Designing a nanobody against a DUF718 domain protein

The surface our binder covers on the target, a DUF718 domain protein, consists of helical segments and a short loop. It mixes nonpolar side chains, including prolines, isoleucines and a tryptophan, with acidic and basic ones.

Target sequence: MTTTSTPKREEQRLAQIIRVKPEHIAEYVRIHNPIPEPIERRIRECNIIDYSIFHDPQTNLLFASFKYIGSDYQRDMERMRSDPETLKWWKVTDAMQESLNVNSQGSTDTSNAWWTPCREVFRQA

Starting nanobody sequence: QVQLQESGGGLVQPGGSLRLSCAASGFTSGIDVMGWFRQAPGKEREFVAASYTIIGITNYADSVKGRFTISTDNAKNTVYLQMNSLNSGDTAVYYCAAIDRFVGRADRPESYAYWGQGTQVTVSS

A model of the two together, with the target as the first chain:
Amino acid sequence: MTTTSTPKREEQRLAQIIRVKPEHIAEYVRIHNPIPEPIERRIRECNIIDYSIFHDPQTNLLFASFKYIGSDYQRDMERMRSDPETLKWWKVTDAMQESLNVNSQGSTDTSNAWWTPCREVFRQA
Amino acid sequence: QVQLQESGGGLVQPGGSLRLSCAASGFTSGIDVMGWFRQAPGKEREFVAASYTIIGITNYADSVKGRFTISTDNAKNTVYLQMNSLNSGDTAVYYCAAIDRFVGRADRPESYAYWGQGTQVTVSS
Repeated sequence: MTTTSTPKREEQRLAQIIRVKPEHIAEYVRIHNPIPEPIERRIRECNIIDYSIFHDPQTNLLFASFKYIGSDYQRDMERMRSDPETLKWWKVTDAMQESLNVNSQGSTDTSNAWWTPCREVFRQA
Repeated sequence: QVQLQESGGGLVQPGGSLRLSCAASGFTSGIDVMGWFRQAPGKEREFVAASYTIIGITNYADSVKGRFTISTDNAKNTVYLQMNSLNSGDTAVYYCAAIDRFVGRADRPESYAYWGQGTQVTVSS
């Protein structure tokens, strides 16, 4: 009998929040239903699956949650940031959003995150 | 009232180039996606390329990547397909198509509400 254990990644589900500008809510929803195929394809190529974005209408927070199934998250995020179609997409979506980090310059800012990461405090399988 | 008018088809030698144009008229609310499809005799209609006109994102079938370029002139509601390095497999009737309000997938013909008459492209040695 062969026993092989692969260490589980410390965290496989990520969550982030940002605010959507009220005047852009309807258009934001429209362009995500569905997103353009090249954007969907790059997300999957960067090992992101089970991706949801929720909108709280009281606060206009957008809550994103996704599973990361890759082995090198930082490299996959670099691949995301280097994709010309993703950059065109982010120009559009960044203009509809308001970062909770006032110092952020947008989705390509690696020093000041555009979306605010959220800590997972509970999970039940 | 809504019309799509293709032009630029013809006979070309292998390795040659053609540029197709498609002018859209009669749209009152704008056009979210303009696309090109093709159909060879005895085959199903095949996706070639699409442009998400306002966002500027482009999508190509694998068989034409690197050889074909879709572009748009939004002021004229016109889409172009530059076809380079043509081979006999590119012989087909080429159709322009449009989606005024994007729903579904742009690489599927059932997503498109408006279609042109088609223009013949023939690649012969």

The target's loop runs from N33 to P36. Its helices contribute R30 and I31, the stretch from E37 to E40, and E85, K88, W89 and V92. Numbering is sequential along each chain and follows no antibody scheme.

Every structure here is a computed model, and every binding outcome is a prediction drawn from such models rather than a measurement. Each round mutates the binding loops (CDRs) of the current lead, the best design so far. We begin with the starting nanobody, which cannot be placed on the target with confidence.

1. Mutating G to T at position 56 and R to F at position 105 is predicted to weaken binding. The first restricts a flexible point in CDR2, and the second removes a positive charge from CDR3. Neither design has a reliable placement, so contacts cannot explain the difference. The starting nanobody remains the current lead.

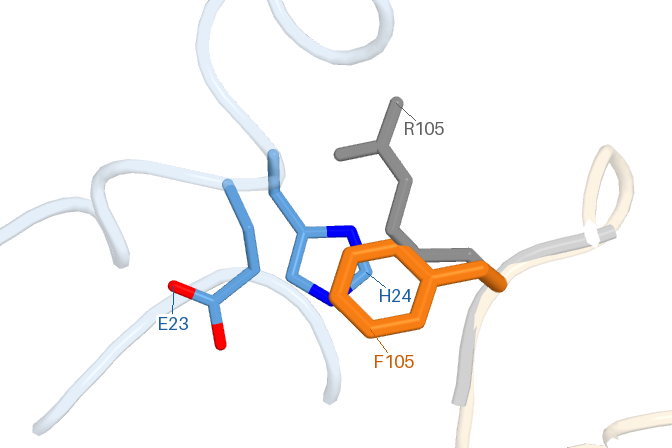
R to F at position 105 near target E23 and H24, with the old binder laid onto the new pose, the old side chain gray, the new one orange and target residues blue. Each close-up shows one of several predicted models, with close polar atoms joined by dashes; a bond that most other predictions lack is treated as absent in the text.

2. As far as predicted binding goes, F to M at position 102 is beneficial. The nanobody now takes a definite position, with this CDR3 methionine against P34 in the target's loop. A flexible nonpolar chain may fit where a rigid ring does not. This variant becomes the current lead.

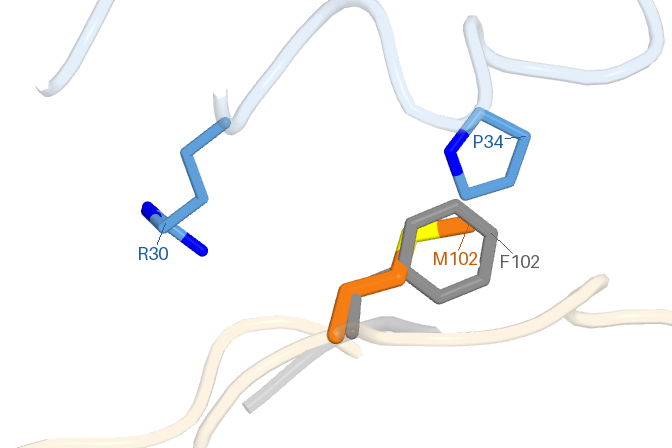
F to M at position 102, with target R30 and P34.

3. The model says T to Q at position 58 with R to I at position 105 greatly weakens the interface. In the current lead, binder T58 makes a backbone hydrogen bond to target E85, while binder R105 lies against target E37 and forms salt bridges with E37 and E40. The variant loses its clear placement and is dropped. Removing a positive charge beside two glutamates is a plausible cause, though the mutations are not separated.

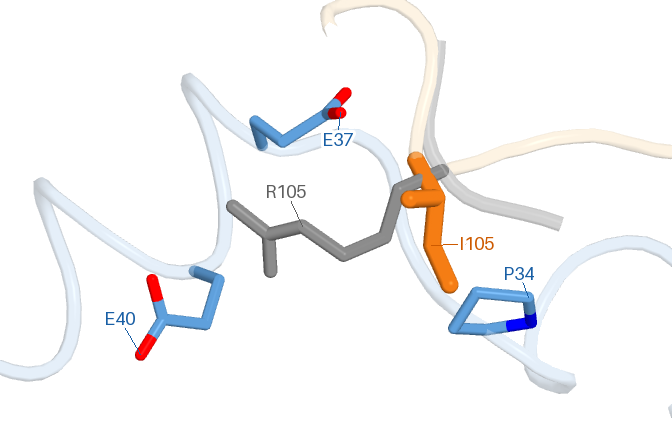
R to I at position 105, with target P34, E37 and E40.

4. If the binder undergoes I to Y at position 57 and N to Y at position 59, its complex is expected to form far less readily. Binder I57 nestles among target P36, P38, I39 and W89, and binder N59 touches target P38 and hydrogen bonds to R41. Two bulky rings may overcrowd this part of CDR2. The variant has no dependable pose, and the current lead stands.

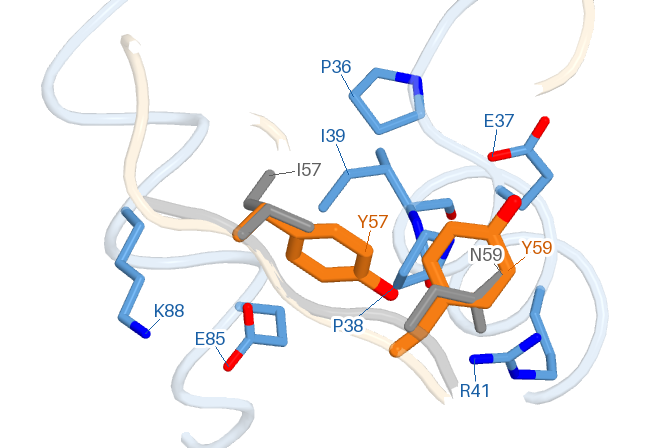
I to Y at position 57 and N to Y at position 59, laid onto the earlier pose near target P36, P38, I39 and R41.

5. Mutating Y to V at position 52 and I to V at position 57 sharply weakens predicted binding. Binder Y52, in CDR2, rests on target P36 and hydrogen bonds to both the side chain and backbone of E37. Valine lacks its ring and hydroxyl, and at 57 offers less reach into the nonpolar patch. Either loss could explain why the placement becomes uncertain. Neither mutation is kept.

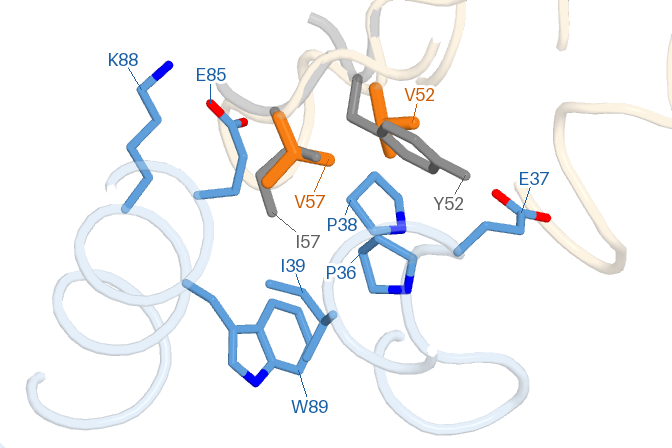
Y to V at position 52 and I to V at position 57, laid onto the earlier pose near target P36, E37, I39 and W89.

6. For modelled binding, Y to R at position 52 with G to A at position 56 is strongly detrimental. The tyrosine that meets target P36 and E37 is again removed, and a methyl group is added where the binder's backbone hydrogen bonds to target K88. No convincing pose emerges. Loss of the ring would fit round 5 too, but both tests involve a second mutation. The current lead is unchanged.

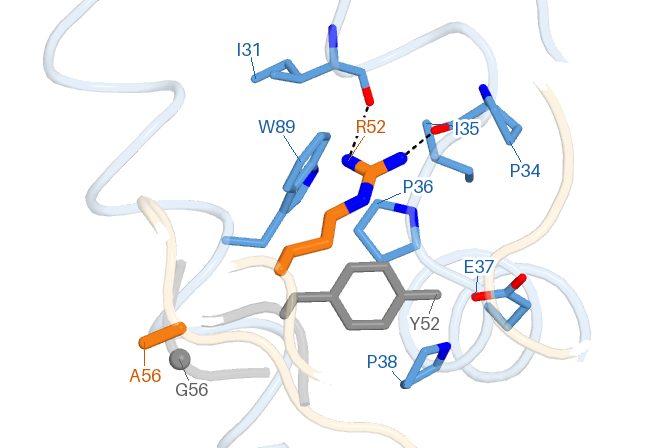
Y to R at position 52 and G to A at position 56, with target P36, E37 and W89.

7. The model says I to R at position 55 with D to R at position 107 leaves a much weaker interface. Binder D107, in CDR3, sits near the like charge of target E37, so reversing it looks attractive. Binder I55, however, leans on target W89, and a charge on that nonpolar contact may cost more than any gain. The variant cannot be reliably positioned and is set aside.

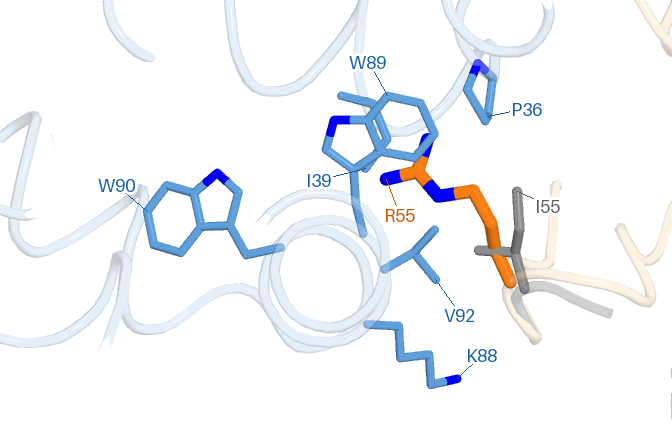
I to R at position 55, laid onto the earlier pose near target K88, W89 and V92.

8. With D to S at position 32 and M to F at position 102, the complex is predicted to form much less readily. Serine cannot keep the salt bridge from binder D32, in CDR1, to target R30, and phenylalanine replaces the methionine lying on target P34. The pose is again uncertain. Round 2 suggests that the reversal at 102 contributes, leaving serine's share unknown. We keep the current lead.

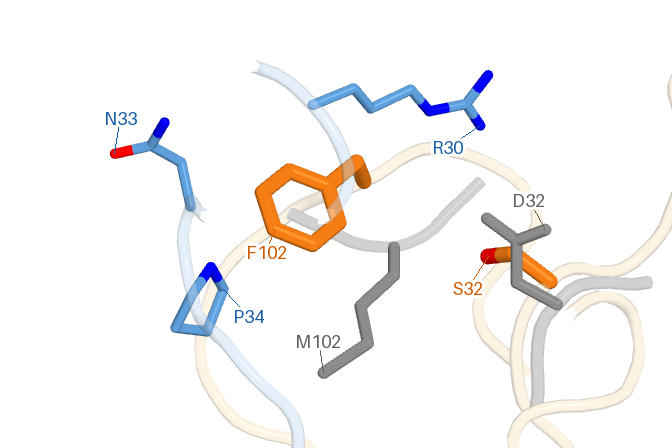
D to S at position 32 and M to F at position 102, with target R30, N33 and P34.

9. Mutating G to S at position 56 and G to Y at position 104 greatly improves predicted binding. Binder S56 keeps the backbone hydrogen bond to target K88. In CDR3, G104 only grazes target P34, whereas tyrosine covers P34, E37 and E40, hydrogen bonds to E40 and pairs backbone to backbone with E37. Binder I55 and M102 gain contact with target P36, and M102 with target I31, while binder Y52 and N59 lose their hydrogen bonds. Filling the space at 104 probably drives the gain, although serine may contribute. Both mutations enter the current lead.

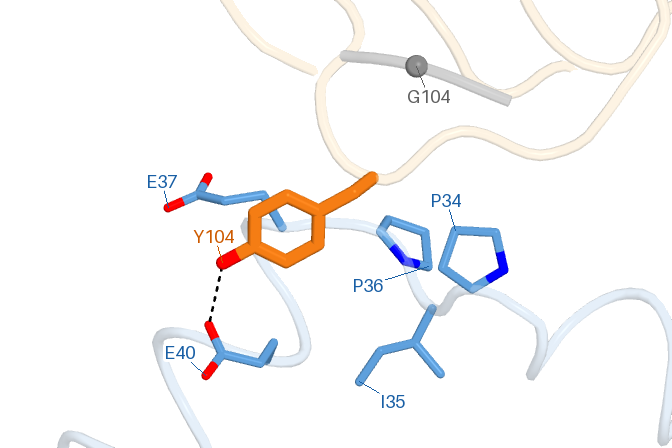
G to Y at position 104, with the old binder laid onto the new pose near target P34, E37 and E40.

10. As far as predicted binding goes, I to V at position 54 is about neutral. This CDR2 isoleucine only brushes target V92, and valine is similarly marginal against target E27. Binder I55 picks up contact with target I31, but position 54 itself seems peripheral. The mutation is not carried forward.

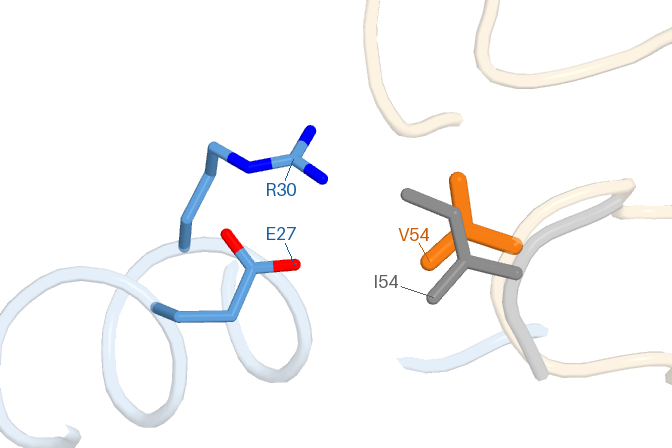
I to V at position 54, with target E27 and R30.

11. The model says D to E at position 32 with Y to F at position 104 leaves the interface about as strong. Glutamate preserves the salt bridge to target R30. Phenylalanine keeps the packing and backbone bond and also meets target P36, but gives up the hydrogen bond to E40. The tyrosine hydroxyl therefore appears dispensable. The current lead stays.

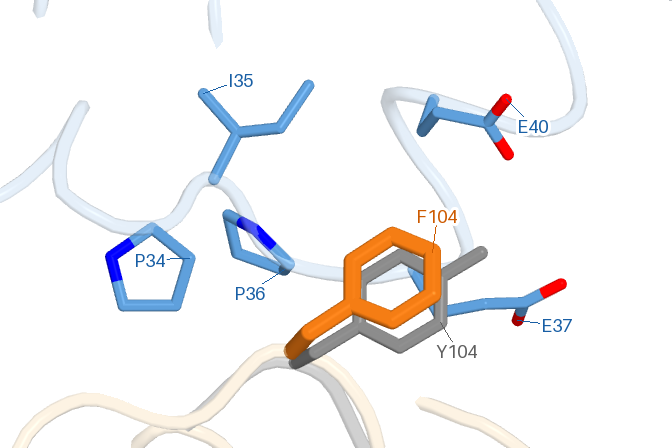
Y to F at position 104, with target P34, P36, E37 and E40.

12. If the binder undergoes Y to T at position 52 and I to A at position 55, its complex is expected to form far less readily. Both original side chains lie against target P36, and binder I55 also meets target W89 and V92. The smaller replacements probably leave too much of this nonpolar surface uncovered. The variant finds no trustworthy placement and is discarded.

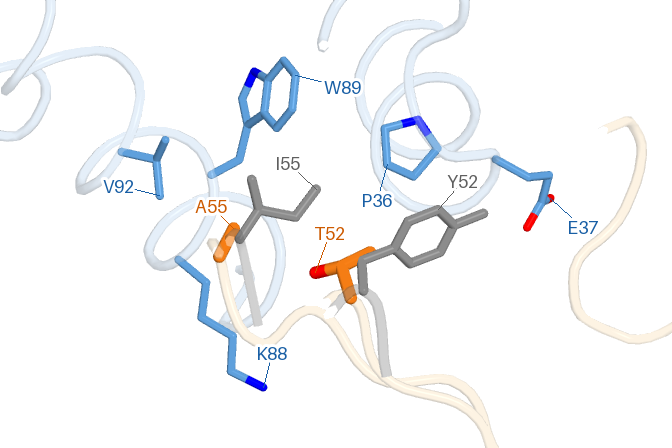
Y to T at position 52 and I to A at position 55, laid onto the earlier pose near target P36, W89 and V92.

13. Mutating D to Y at position 32 and S to Q at position 56 greatly weakens computed binding. Binder Y32 hydrogen bonds to target E27 and R30 in place of the salt bridge, while binder Q56 retains the backbone bond to target K88. The lost charge pair is the visible suspect, though the larger residue at 56 may also matter. Neither mutation is kept.

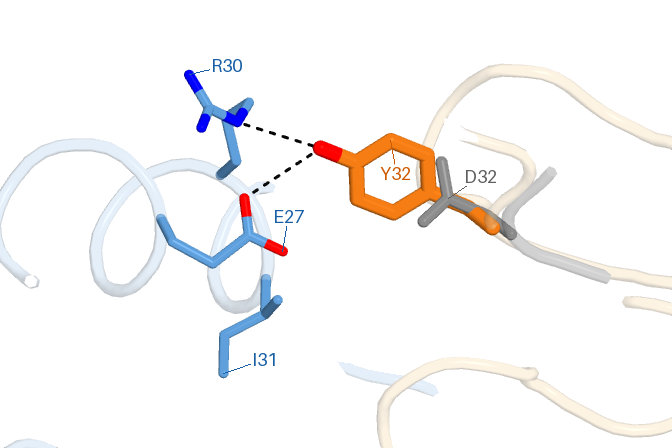
D to Y at position 32, with target E27, R30 and I31.

14. For modelled binding, M to L at position 102 is roughly neutral. Methionine now contacts target I31 and P36, whereas leucine contacts R30 and I31. Taken with round 2, this suggests that a medium-sized nonpolar chain suits the site better than a phenyl ring. The current lead retains methionine.

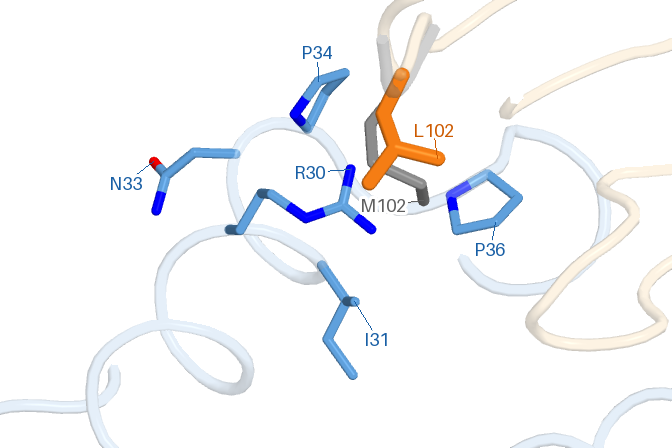
M to L at position 102, with target R30, I31 and P36.

15. The model says V to G at position 103 severely weakens the interface. Binder V103 only skims target P34, I35 and P36, so direct contacts hardly explain why the variant has no settled pose. Glycine may loosen CDR3 between the two contacting residues at 102 and 104. Valine stays.

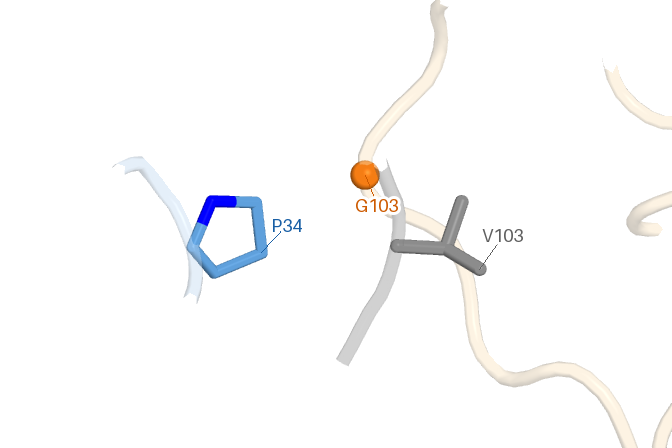
V to G at position 103, laid onto the earlier pose near target P34.

16. With D to K at position 32 and I to L at position 57, the complex is predicted to form much less readily. Lysine would put a positive charge beside target R30. Leucine branches differently from isoleucine, which fits against target P36, P38, I39, E85 and W89. Repulsion, altered shape or both could underlie the uncertain placement. The current lead stands.

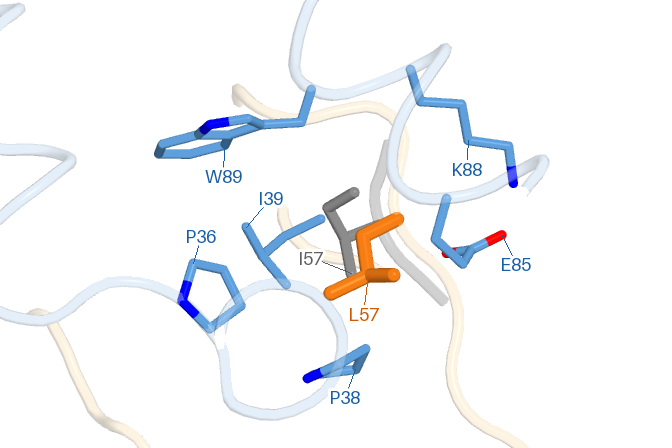
I to L at position 57, laid onto the earlier pose near target P36, P38, I39 and W89.

17. Mutating N to T at position 59 and Y to R at position 104 improves predicted binding. Neither residue at 59 makes a lasting target contact. Binder R104 keeps the packing against target P34 and E37 and the backbone bond to E37, and now forms a salt bridge with E40. This charge pair plausibly outweighs the contacts that binder I55 loses with target P36 and V92, and binder I57 with target E85, although threonine could help indirectly. Both mutations are kept.

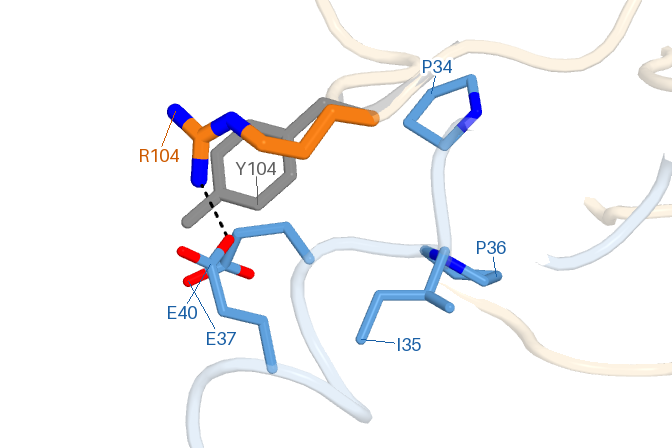
Y to R at position 104, with target P34, E37 and E40.

The design from round 17 is the best overall. It carries S56, T59, M102 and R104, has a confidently modelled interface, and is predicted to bind far better than the starting nanobody.

Final sequence: QVQLQESGGGLVQPGGSLRLSCAASGFTSGIDVMGWFRQAPGKEREFVAASYTIISITTYADSVKGRFTISTDNAKNTVYLQMNSLNSGDTAVYYCAAIDRMVRRADRPESYAYWGQGTQVTVSS

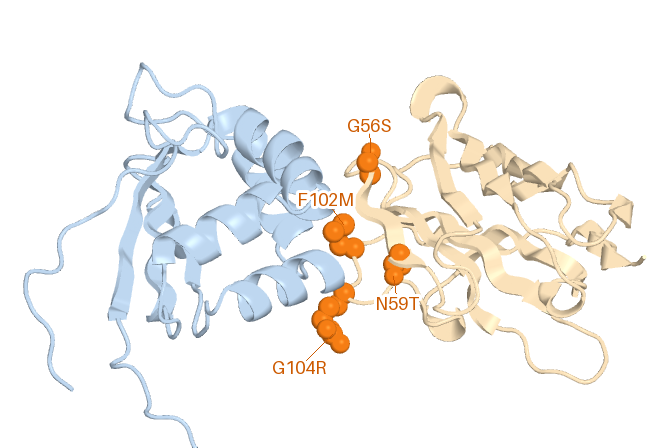
The whole final complex, with the target pale blue, the binder pale orange and the side chains that differ from the start as orange spheres.

What does this target want from a binder? In CDR3, the predictions favor methionine or leucine at 102 against target I31, and a substantial side chain at 104 lying along target P34 and E37. Aromatic rings serve at 104, but the best design uses arginine, which pairs with target E40. Binder R105 stays beside target E37, and binder V103 is worth keeping despite its slight contact.

In CDR2, the predictions favor Y52, I55 and I57 covering the target's nonpolar patch of P36, P38, I39 and W89. Binder S56 and T58 add backbone hydrogen bonds to target K88 and E85, respectively. In CDR1, they favor an acidic residue at 32 facing target R30.

Single mutations argue against phenylalanine at binder position 102 and glycine at 103. Paired mutations, with less certain attribution, argue against removing the acid at 32 or the arginine at 105, replacing the ring at 52, shrinking or charging 55, and changing the size or branching of 57.